Client: The target is a VOC family protein from Actinomycetota, possibly a single domain of it, with this sequence: MPQMHLQHVALSVTDITRSGPWYEELFGLAKVAEFTEPAPMQVYMSPDGQAIDLRQDPAVDRERFSEKHVGLDHVAFVCADRAELDAWRERLTTLGVETSGVEASPFGWHLNFRDPDGIPLEFFLPTSAG

The starting antibody Fv is: VH: EVQLVESGGGLVQPGGSLRLSCAASGFPVKYYAMHWVRQAPGKGLEWVAYIDVIEGDTSYADSVKGRFTISADTSKNTAYLQMNSLRAEDTAVYYCARAFSQDPRSRTLLYWGQGTLVTVSS VL: DIQMTQSPSSLSASVGDRVTITCRASQSIDKKLAWYQQKPGKAPKLLIYSASVLLSGVPSRFSGSRSGTDFTLTISSLQPEDFATYYCQQAYELPLTFGQGTKVEIK

Here is the predicted structure of the unmutated complex.
Amino acid sequence: MPQMHLQHVALSVTDITRSGPWYEELFGLAKVAEFTEPAPMQVYMSPDGQAIDLRQDPAVDRERFSEKHVGLDHVAFVCADRAELDAWRERLTTLGVETSGVEASPFGWHLNFRDPDGIPLEFFLPTSAG
Amino acid sequence: EVQLVESGGGLVQPGGSLRLSCAASGFPVKYYAMHWVRQAPGKGLEWVAYIDVIEGDTSYADSVKGRFTISADTSKNTAYLQMNSLRAEDTAVYYCARAFSQDPRSRTLLYWGQGTLVTVSS
Amino acid sequence: DIQMTQSPSSLSASVGDRVTITCRASQSIDKKLAWYQQKPGKAPKLLIYSASVLLSGVPSRFSGSRSGTDFTLTISSLQPEDFATYYCQQAYELPLTFGQGTKVEIK
């Protein structure tokens, strides 16, 4: 069986000049590509080669994300241990990002927040991390 | 540093009008919902109005609907509350406040101005 | 509209006391409950949001909890600077609504 590796997610945003710096600062990403055709797009990459792509399609101007529409509910990023989850919590606090606080479930610990357009994001620590 | 500075309060007769201003610094008003909250002398807090510039969305408390209009001028980074047909019960300190985060569903009020007093009296 | 019923309306306490203030929502508001502190002549100051999350810089003697539609603010050991009026606010929907306030006074 080949192994699946998620390499990137692509997000539609209302203002790429706002969202780009937000994702870059929060996640420590580097902008590695930028395109203007057919619409503005920026590619932000982690040192490990994972990417978040931002697209500003004019058709989505002045819209906000809703997970009540069929499609994406949220995007989650895994933490290796509690120290890493706490580091993300402190970083979100420093950047003034409103969060759920750390919440427990049978699957682990969850820290939920939203990007500037209301796209739900999560830092997740599994119960059996390792 | 985030700051909100209200101005435009004063003494006005019943039926009169005032425009309150909320000058913002340290963030663009375009990206955060802006609220007005008032407090009558010796009383509790009452939410008045809200604006989200990006979606062009506004909302008002029933007690002020049809009389008050919230707006924003992004070039001046300022929110406004136009108050018409003022009544004695509108006498209060008026605070402007900014939502915690840029998501308009963020309805927790993180930054508040110092307030401006509006007195409606004969 | 969601009504927020806050109790008590006032209380007297001494430095070092444990203080508990409660707030009940007239319907489910999930965890969307904020607590504010207000001193005379000053604007309200956010202490707690999402029912239990302390804002950065708020002393750890403050805590918030939720049981269904009942929410509690606790000050574990009251300090002189904590004598103020406290308000809860539902952040679930518009219109935003506040409890009537709890004045915490020195005994």
């Amino acid at each position: 069986m080949p192994q699946m590796h998620l390499q990137h997610v692509a997000l539609s945003v209302t203002d790429i000049t706002r969202s780009g710096p937000w994702y870059e600062e929060l996640f420590g990403l580097a902008k590695v590509a930028e395109f203007t055709e057919p619409a503005p797009m920026q590619v932000y990459m982690s040192p490990d080669g994972q990417a978040i792509d931002l697209r500003q399609d004019p058709a989505v101007d002045r819209e906000r994300f809703s997970e009540k529409h069929v499609g994406l509910d949220h995007v989650a990023f895994v933490c290796a241990d509690r120290a890493e989850l706490d580091a993300w919590r402190e970083r979100l606090t420093t950047l003034g990002v409103e969060t759920s606080g750390v919440e427990a479930s049978p699957f682990g610990w969850h820290l939920n927040f939203r990007d500037p357009d209301g796209i739900p994001l999560e830092f997740f620590l599994p119960t059996s991390a390792g | 540093e985030v700051q909100l500075v209200e101005s435009g309060g004063g003494l006005v007769q019943p039926g009169g009008s005032l425009r309150l201003s909320c000058a913002a610094s340290g963030f663009p008003v375009k990206y955060y919902a802006m609220h007005w909250v008032r407090q009558a002398p010796g009383k509790g807090l009452e939410w008045v109005a809200y604006i989200d510039v990006i979606e062009g969305d506004t909302s008002y408390a029933d007690s002020v609907k049809g009389r008050f209009t919230i707006s924003a001028d992004t070039s001046k980074n300022t929110a406004y509350l136009q108050m018409n047909s003022l009544r004695a019960e509108d006498t209060a300190v008026y605070y402007c406040a900014r939502a915690f985060s840029q998501d308009p569903r963020s309805r927790t009020l993180l930054y508040w101005g110092q307030g401006t007093l509006v007195t409606v009296s004969s | 509209d969601i009504q927020m019923t806050q109790s008590p309306s006032s209380l007297s306490a001494s430095v070092g006391d444990r203080v508990t203030i409660t707030c009940r929502a007239s319907q489910s508001i999930d965890k969307k409950l904020a607590w504010y502190q207000q001193k005379p002549g000053k604007a309200p100051k956010l202490l707690i949001y999402s029912a239990s999350v302390l804002l950065s810089g708020v002393p750890s003697r403050f805590s918030g909890s939720r049981s269904g539609t009942d929410f509690t603010l606790t000050i574990s050991s009251l300090q002189p600077e904590d004598f103020a009026t406290y308000y809860c606010q539902q952040a679930y929907e518009l219109p935003l609504t506040f409890g009537q306030g709890t004045k915490v006074e020195i005994k």

Where does it sit?

Consultant: The site includes target Arg18 on a helix, Glu103 and Arg114 on strands, and loop residues around Arg64, Glu98 and Pro116. HC and LC mark the antibody's heavy and light chains, and numbering is sequential along each chain. All structures and outcomes here are computed predictions about the interface, not measurements. Each variant is compared with the incumbent, the best design so far.

Client: What happens with HC S101R and HC R105E?

Consultant: The modelled interface deteriorates sharply. In the starting CDR-H3, HC Ser101 hydrogen-bonds to target Glu98, while HC Arg105 forms a salt bridge with target Glu67 and a hydrogen bond to the Phe65 backbone. The variant has no reliable placement, so its contacts are unknown. Crowding at 101 or charge reversal at 105 could be responsible.

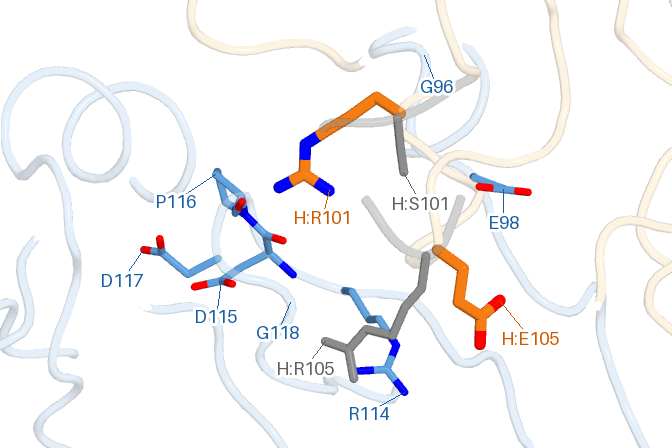
HC S101R and R105E are overlaid on the earlier pose near target Glu98, Arg114 and Asp117, with old side chains gray, new ones orange and target residues blue. Here and below, any dashes link polar atoms that lie close in one sampled model; the discussion ignores those that don't recur across predictions.

Client: How about LC Y49D with LC V53L?

Consultant: This pair also makes the modelled interface much worse. LC Tyr49, a framework residue, rests against target Glu98 and Thr99, whereas LC Val53 in CDR-L2 only grazes Ser100 and Gly101. No dependable pose emerges. Trading a broad ring for a short acid beside a glutamate is a plausible cause, but the substitutions are not separated.

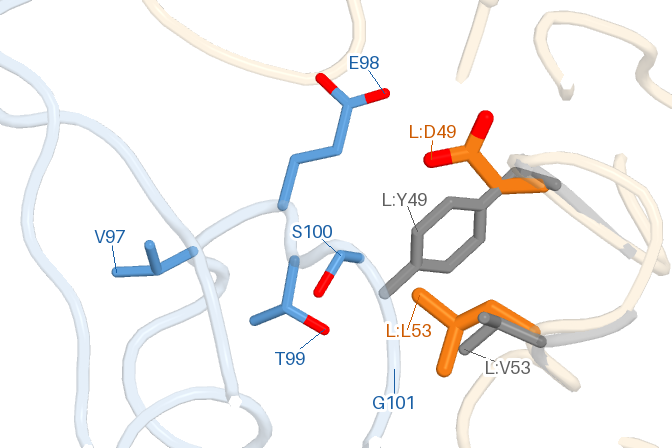
LC Y49D and V53L are overlaid on the earlier pose beside target Glu98, Thr99, Ser100 and Gly101.

Client: And HC Y31D with LC S56P?

Consultant: The modelled interface deteriorates, so the starting design stays. In CDR-H1, HC Asp31 keeps the tyrosine's contact with target Arg18 and adds a salt bridge to it. LC Pro56 presses on target Thr93, which the serine only brushed, and HC Lys30 gains a salt bridge with target Asp15. These apparent gains do not explain the result.

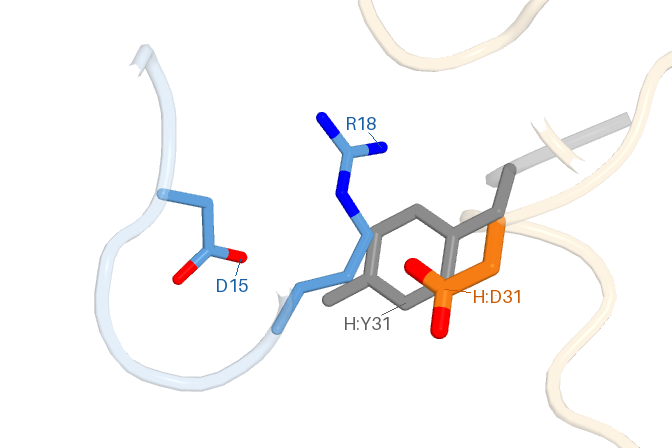
HC Y31D is shown with target Asp15 and Arg18.

Client: What does HC D52P do?

Consultant: It improves the modelled interface and becomes the incumbent. HC Asp52 in CDR-H2 has a salt bridge with target Arg64, which the proline hardly reaches. Meanwhile HC Glu55 switches its salt bridge from target Arg64 to Arg18, and HC Lys30 pairs with target Asp15. Proline restricts the backbone, so it may help by settling the loop where its neighbours find better partners.

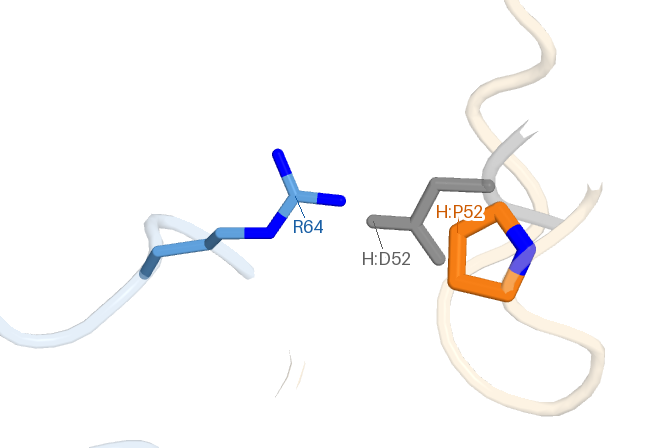
HC D52P is shown with target Arg64.

Client: What about LC Y49R?

Consultant: The modelled interface suffers a large deterioration. LC Tyr49 lies against target Glu98 and Thr99, and with arginine the complex cannot be placed reliably. A positive charge might seem to suit Glu98, but this lone substitution suggests that the tyrosine's shape or hydroxyl matters more.

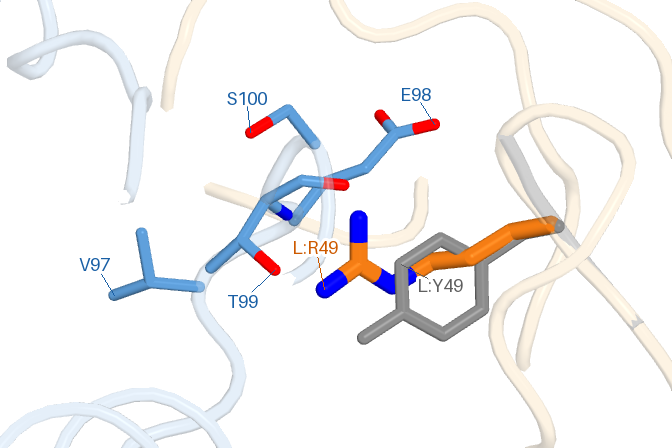
LC Y49R is overlaid on the earlier pose near target Val97, Glu98, Thr99 and Ser100.

Client: Suppose HC R105E is combined with LC Y49N?

Consultant: Then the modelled interface deteriorates severely, again without a trustworthy pose. HC Arg105's links to target Phe65 and Glu67 and its packing on Arg114 are given up along with LC Tyr49's ring. Glutamate could repel target Glu67, and asparagine covers less surface than tyrosine, so either might be at fault.

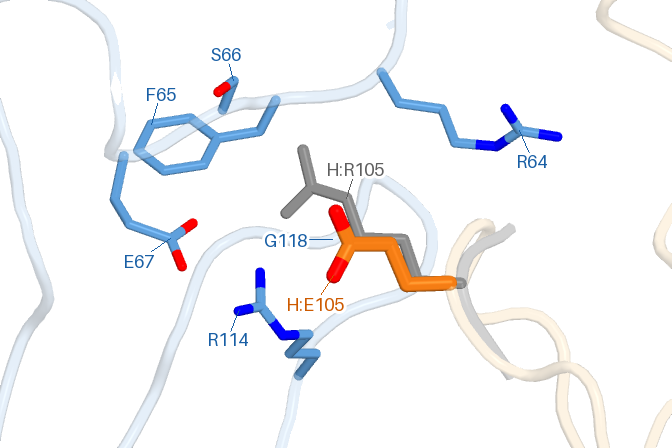
HC R105E is shown with target Arg64, Phe65, Glu67 and Arg114.

Client: How do HC Q102Y and HC R105G fare?

Consultant: Together they leave the modelled interface far poorer. In the incumbent, HC Gln102 nestles against target Arg18 and Pro116, and HC Arg105 reaches Glu67. The variant's placement is too uncertain to give contacts. Tyrosine may be too bulky there, or glycine may loosen CDR-H3.

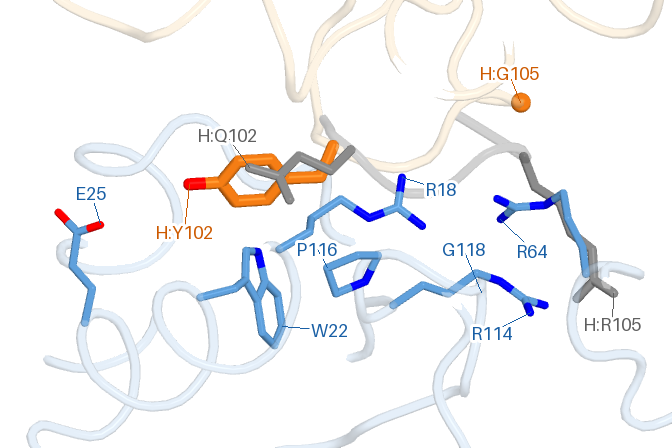
HC Q102Y and R105G are shown with target Arg18, Arg64, Arg114 and Pro116.

Client: What comes of HC K30R?

Consultant: The modelled interface improves, and the substitution is carried forward. HC Arg30 in CDR-H1 keeps the lysine's salt bridge with target Asp15, while LC Lys31 loses some packing against target Glu103. The contacts show no obvious gain, though arginine's flat guanidinium group may meet the carboxylate with better geometry.

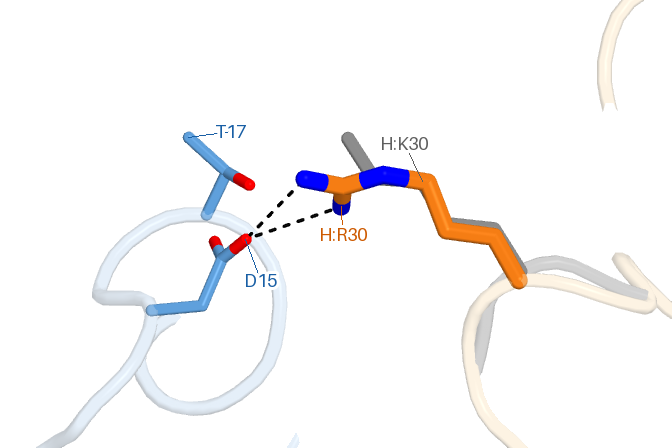
HC K30R is shown with target Asp15 and Thr17.

Client: And HC P28T with HC I54Y?

Consultant: With those, the modelled interface deteriorates. Neither residue at HC 28 touches the target consistently. HC Ile54 in CDR-H2 sits against target Asp15 and Arg18. Tyrosine instead lies on Thr14 and Asp15 and hydrogen-bonds to Thr14, Asp61 and Arg62. Losing the Arg18 contact may outweigh those bonds, or removing the proline may unsettle CDR-H1.

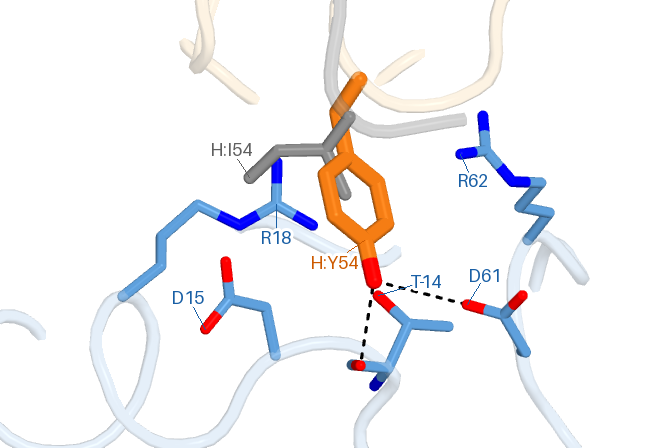
HC I54Y is shown with target Thr14, Asp15, Arg18, Asp61 and Arg62.

Client: What about HC Y31D with HC R105Q?

Consultant: This pair improves the modelled interface, and both enter the incumbent. HC Asp31 stays against target Arg18 but loses the tyrosine's hydrogen bond to the Thr17 backbone. HC Gln105 only skims target Phe65 and Arg114, giving up the Glu67 salt bridge and backbone hydrogen bonds to Phe65 and Gly118. It also removes a positive charge beside target Arg114, which may relieve repulsion. Neither substitution can take the credit alone, but the earlier setbacks involving these positions do not make the original residues indispensable.

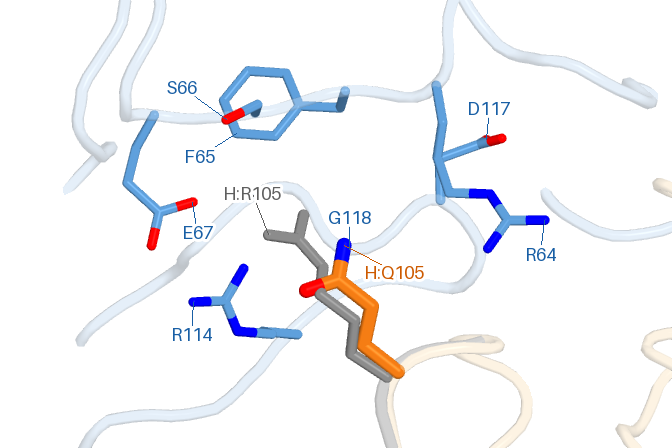
HC R105Q is shown with target Phe65, Glu67, Arg114 and Gly118.

Client: How does HC Y50W do alongside HC P104K?

Consultant: The modelled interface gets better, so both are kept. HC Tyr50 has only a glancing contact with target Arg64, and tryptophan makes no lasting contact. HC Lys104 lies against Arg64, as the proline did. Around them, target Arg64 trades its salt bridge with HC Asp57 for one with HC Asp103 and gains a hydrogen bond and packing from HC Gln105. LC Lys32 also no longer sits near the like-charged target Arg114. This rearrangement may explain the gain, though either substitution could drive it.

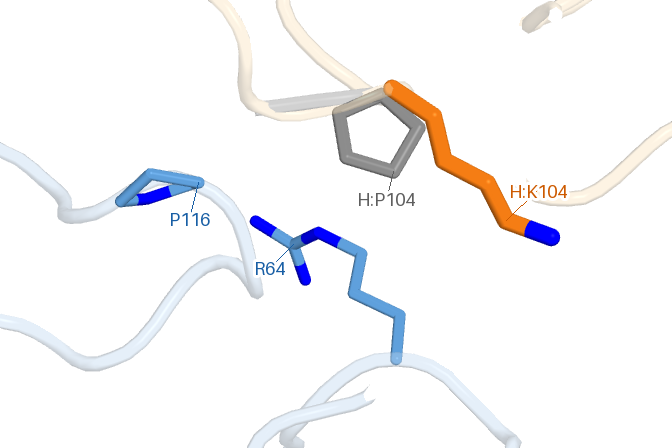
HC P104K is shown with target Arg64 and Pro116.

Client: What happens with HC R30S and LC S50L?

Consultant: A steep deterioration of the modelled interface follows. In the incumbent, HC Arg30 pairs with target Asp15 and hydrogen-bonds to Thr17, while LC Ser50 in CDR-L2 hydrogen-bonds to the target Thr99 backbone. The variant finds no convincing pose. Serine lacks arginine's charge and reach, and leucine has no hydroxyl, so both ends of the site may be affected.

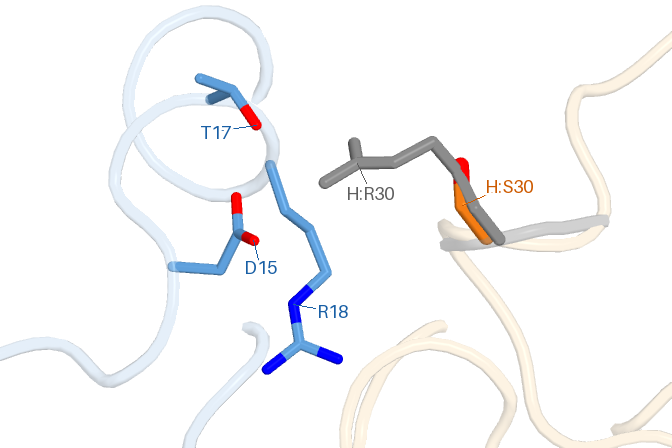
HC R30S is overlaid on the earlier pose near target Asp15, Thr17 and Arg18.

Client: And LC Y49F with LC S50A?

Consultant: The modelled interface deteriorates greatly. LC Tyr49 and Ser50 together hold the target's Glu98 and Thr99 stretch, and each substitution removes just a hydroxyl, yet the placement becomes unreliable. Keeping the ring is not enough here, although which hydroxyl matters remains open.

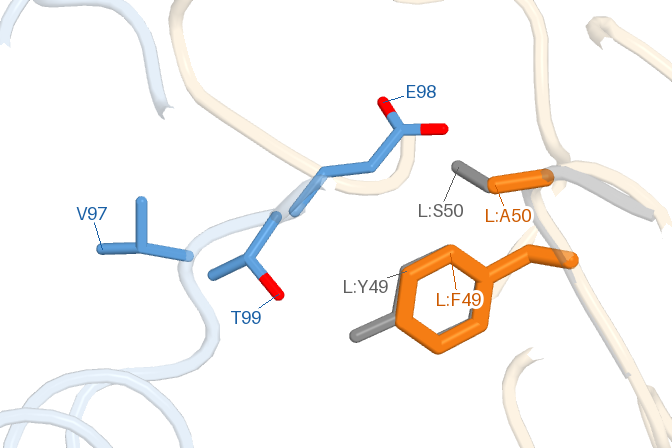
LC Y49F and S50A are overlaid on the earlier pose beside target Val97, Glu98 and Thr99.

Client: What does HC I54V do?

Consultant: It makes the modelled interface far worse. HC Ile54 fits against target Asp15 and Arg18, whereas valine, one carbon smaller, makes only faint contact with them and with Thr14 and Arg62. Since the tyrosine variant also loses the Arg18 contact, isoleucine's particular size and shape seem to suit this spot.

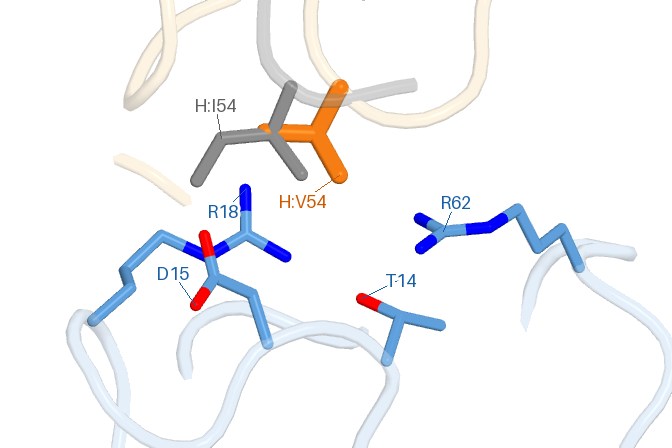
HC I54V is shown with target Thr14, Asp15, Arg18 and Arg62.

Client: Which design is best overall?

Consultant: The one carrying HC K30R, Y31D, Y50W, D52P, P104K and R105Q, with LC unchanged. Its modelled interface is far better than the starting one and is confidently predicted, although real binding is unknown. Its sequence is: VH: EVQLVESGGGLVQPGGSLRLSCAASGFPVRDYAMHWVRQAPGKGLEWVAWIPVIEGDTSYADSVKGRFTISADTSKNTAYLQMNSLRAEDTAVYYCARAFSQDKQSRTLLYWGQGTLVTVSS VL: DIQMTQSPSSLSASVGDRVTITCRASQSIDKKLAWYQQKPGKAPKLLIYSASVLLSGVPSRFSGSRSGTDFTLTISSLQPEDFATYYCQQAYELPLTFGQGTKVEIK

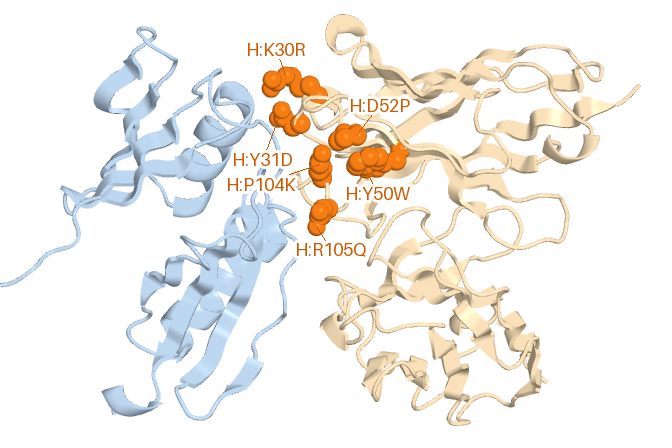
The whole final complex is shown with the target pale blue, the binder pale orange and side chains that differ from the start as orange spheres.

Client: So what does this target want from a binder?

Consultant: Around target Asp15 and Arg18, the predictions favor arginine at HC 30, isoleucine at HC 54 and glutamate at HC 55, with HC Asp31 and Gln102 also resting on Arg18 and HC Pro52 nearby. At target Arg64, they favor the acidic HC Asp103 together with neutral, polar HC Gln105. Along target Glu98 and Thr99, the favored design uses packing from HC Phe100 and LC Tyr49, and hydrogen bonds from the small polar HC Ser101, Ser106, Thr108 and LC Ser50. LC Lys31 supplies a positive partner for target Glu103.

The predictions argue most directly against shortening HC Ile54 or putting arginine at LC 49. Every other variant altering LC Tyr49 or Ser50 also fares badly, as do those with glutamate or glycine at HC 105, though always with a second substitution present. An extra salt bridge or hydrogen bond is not by itself a sign of a better modelled interface.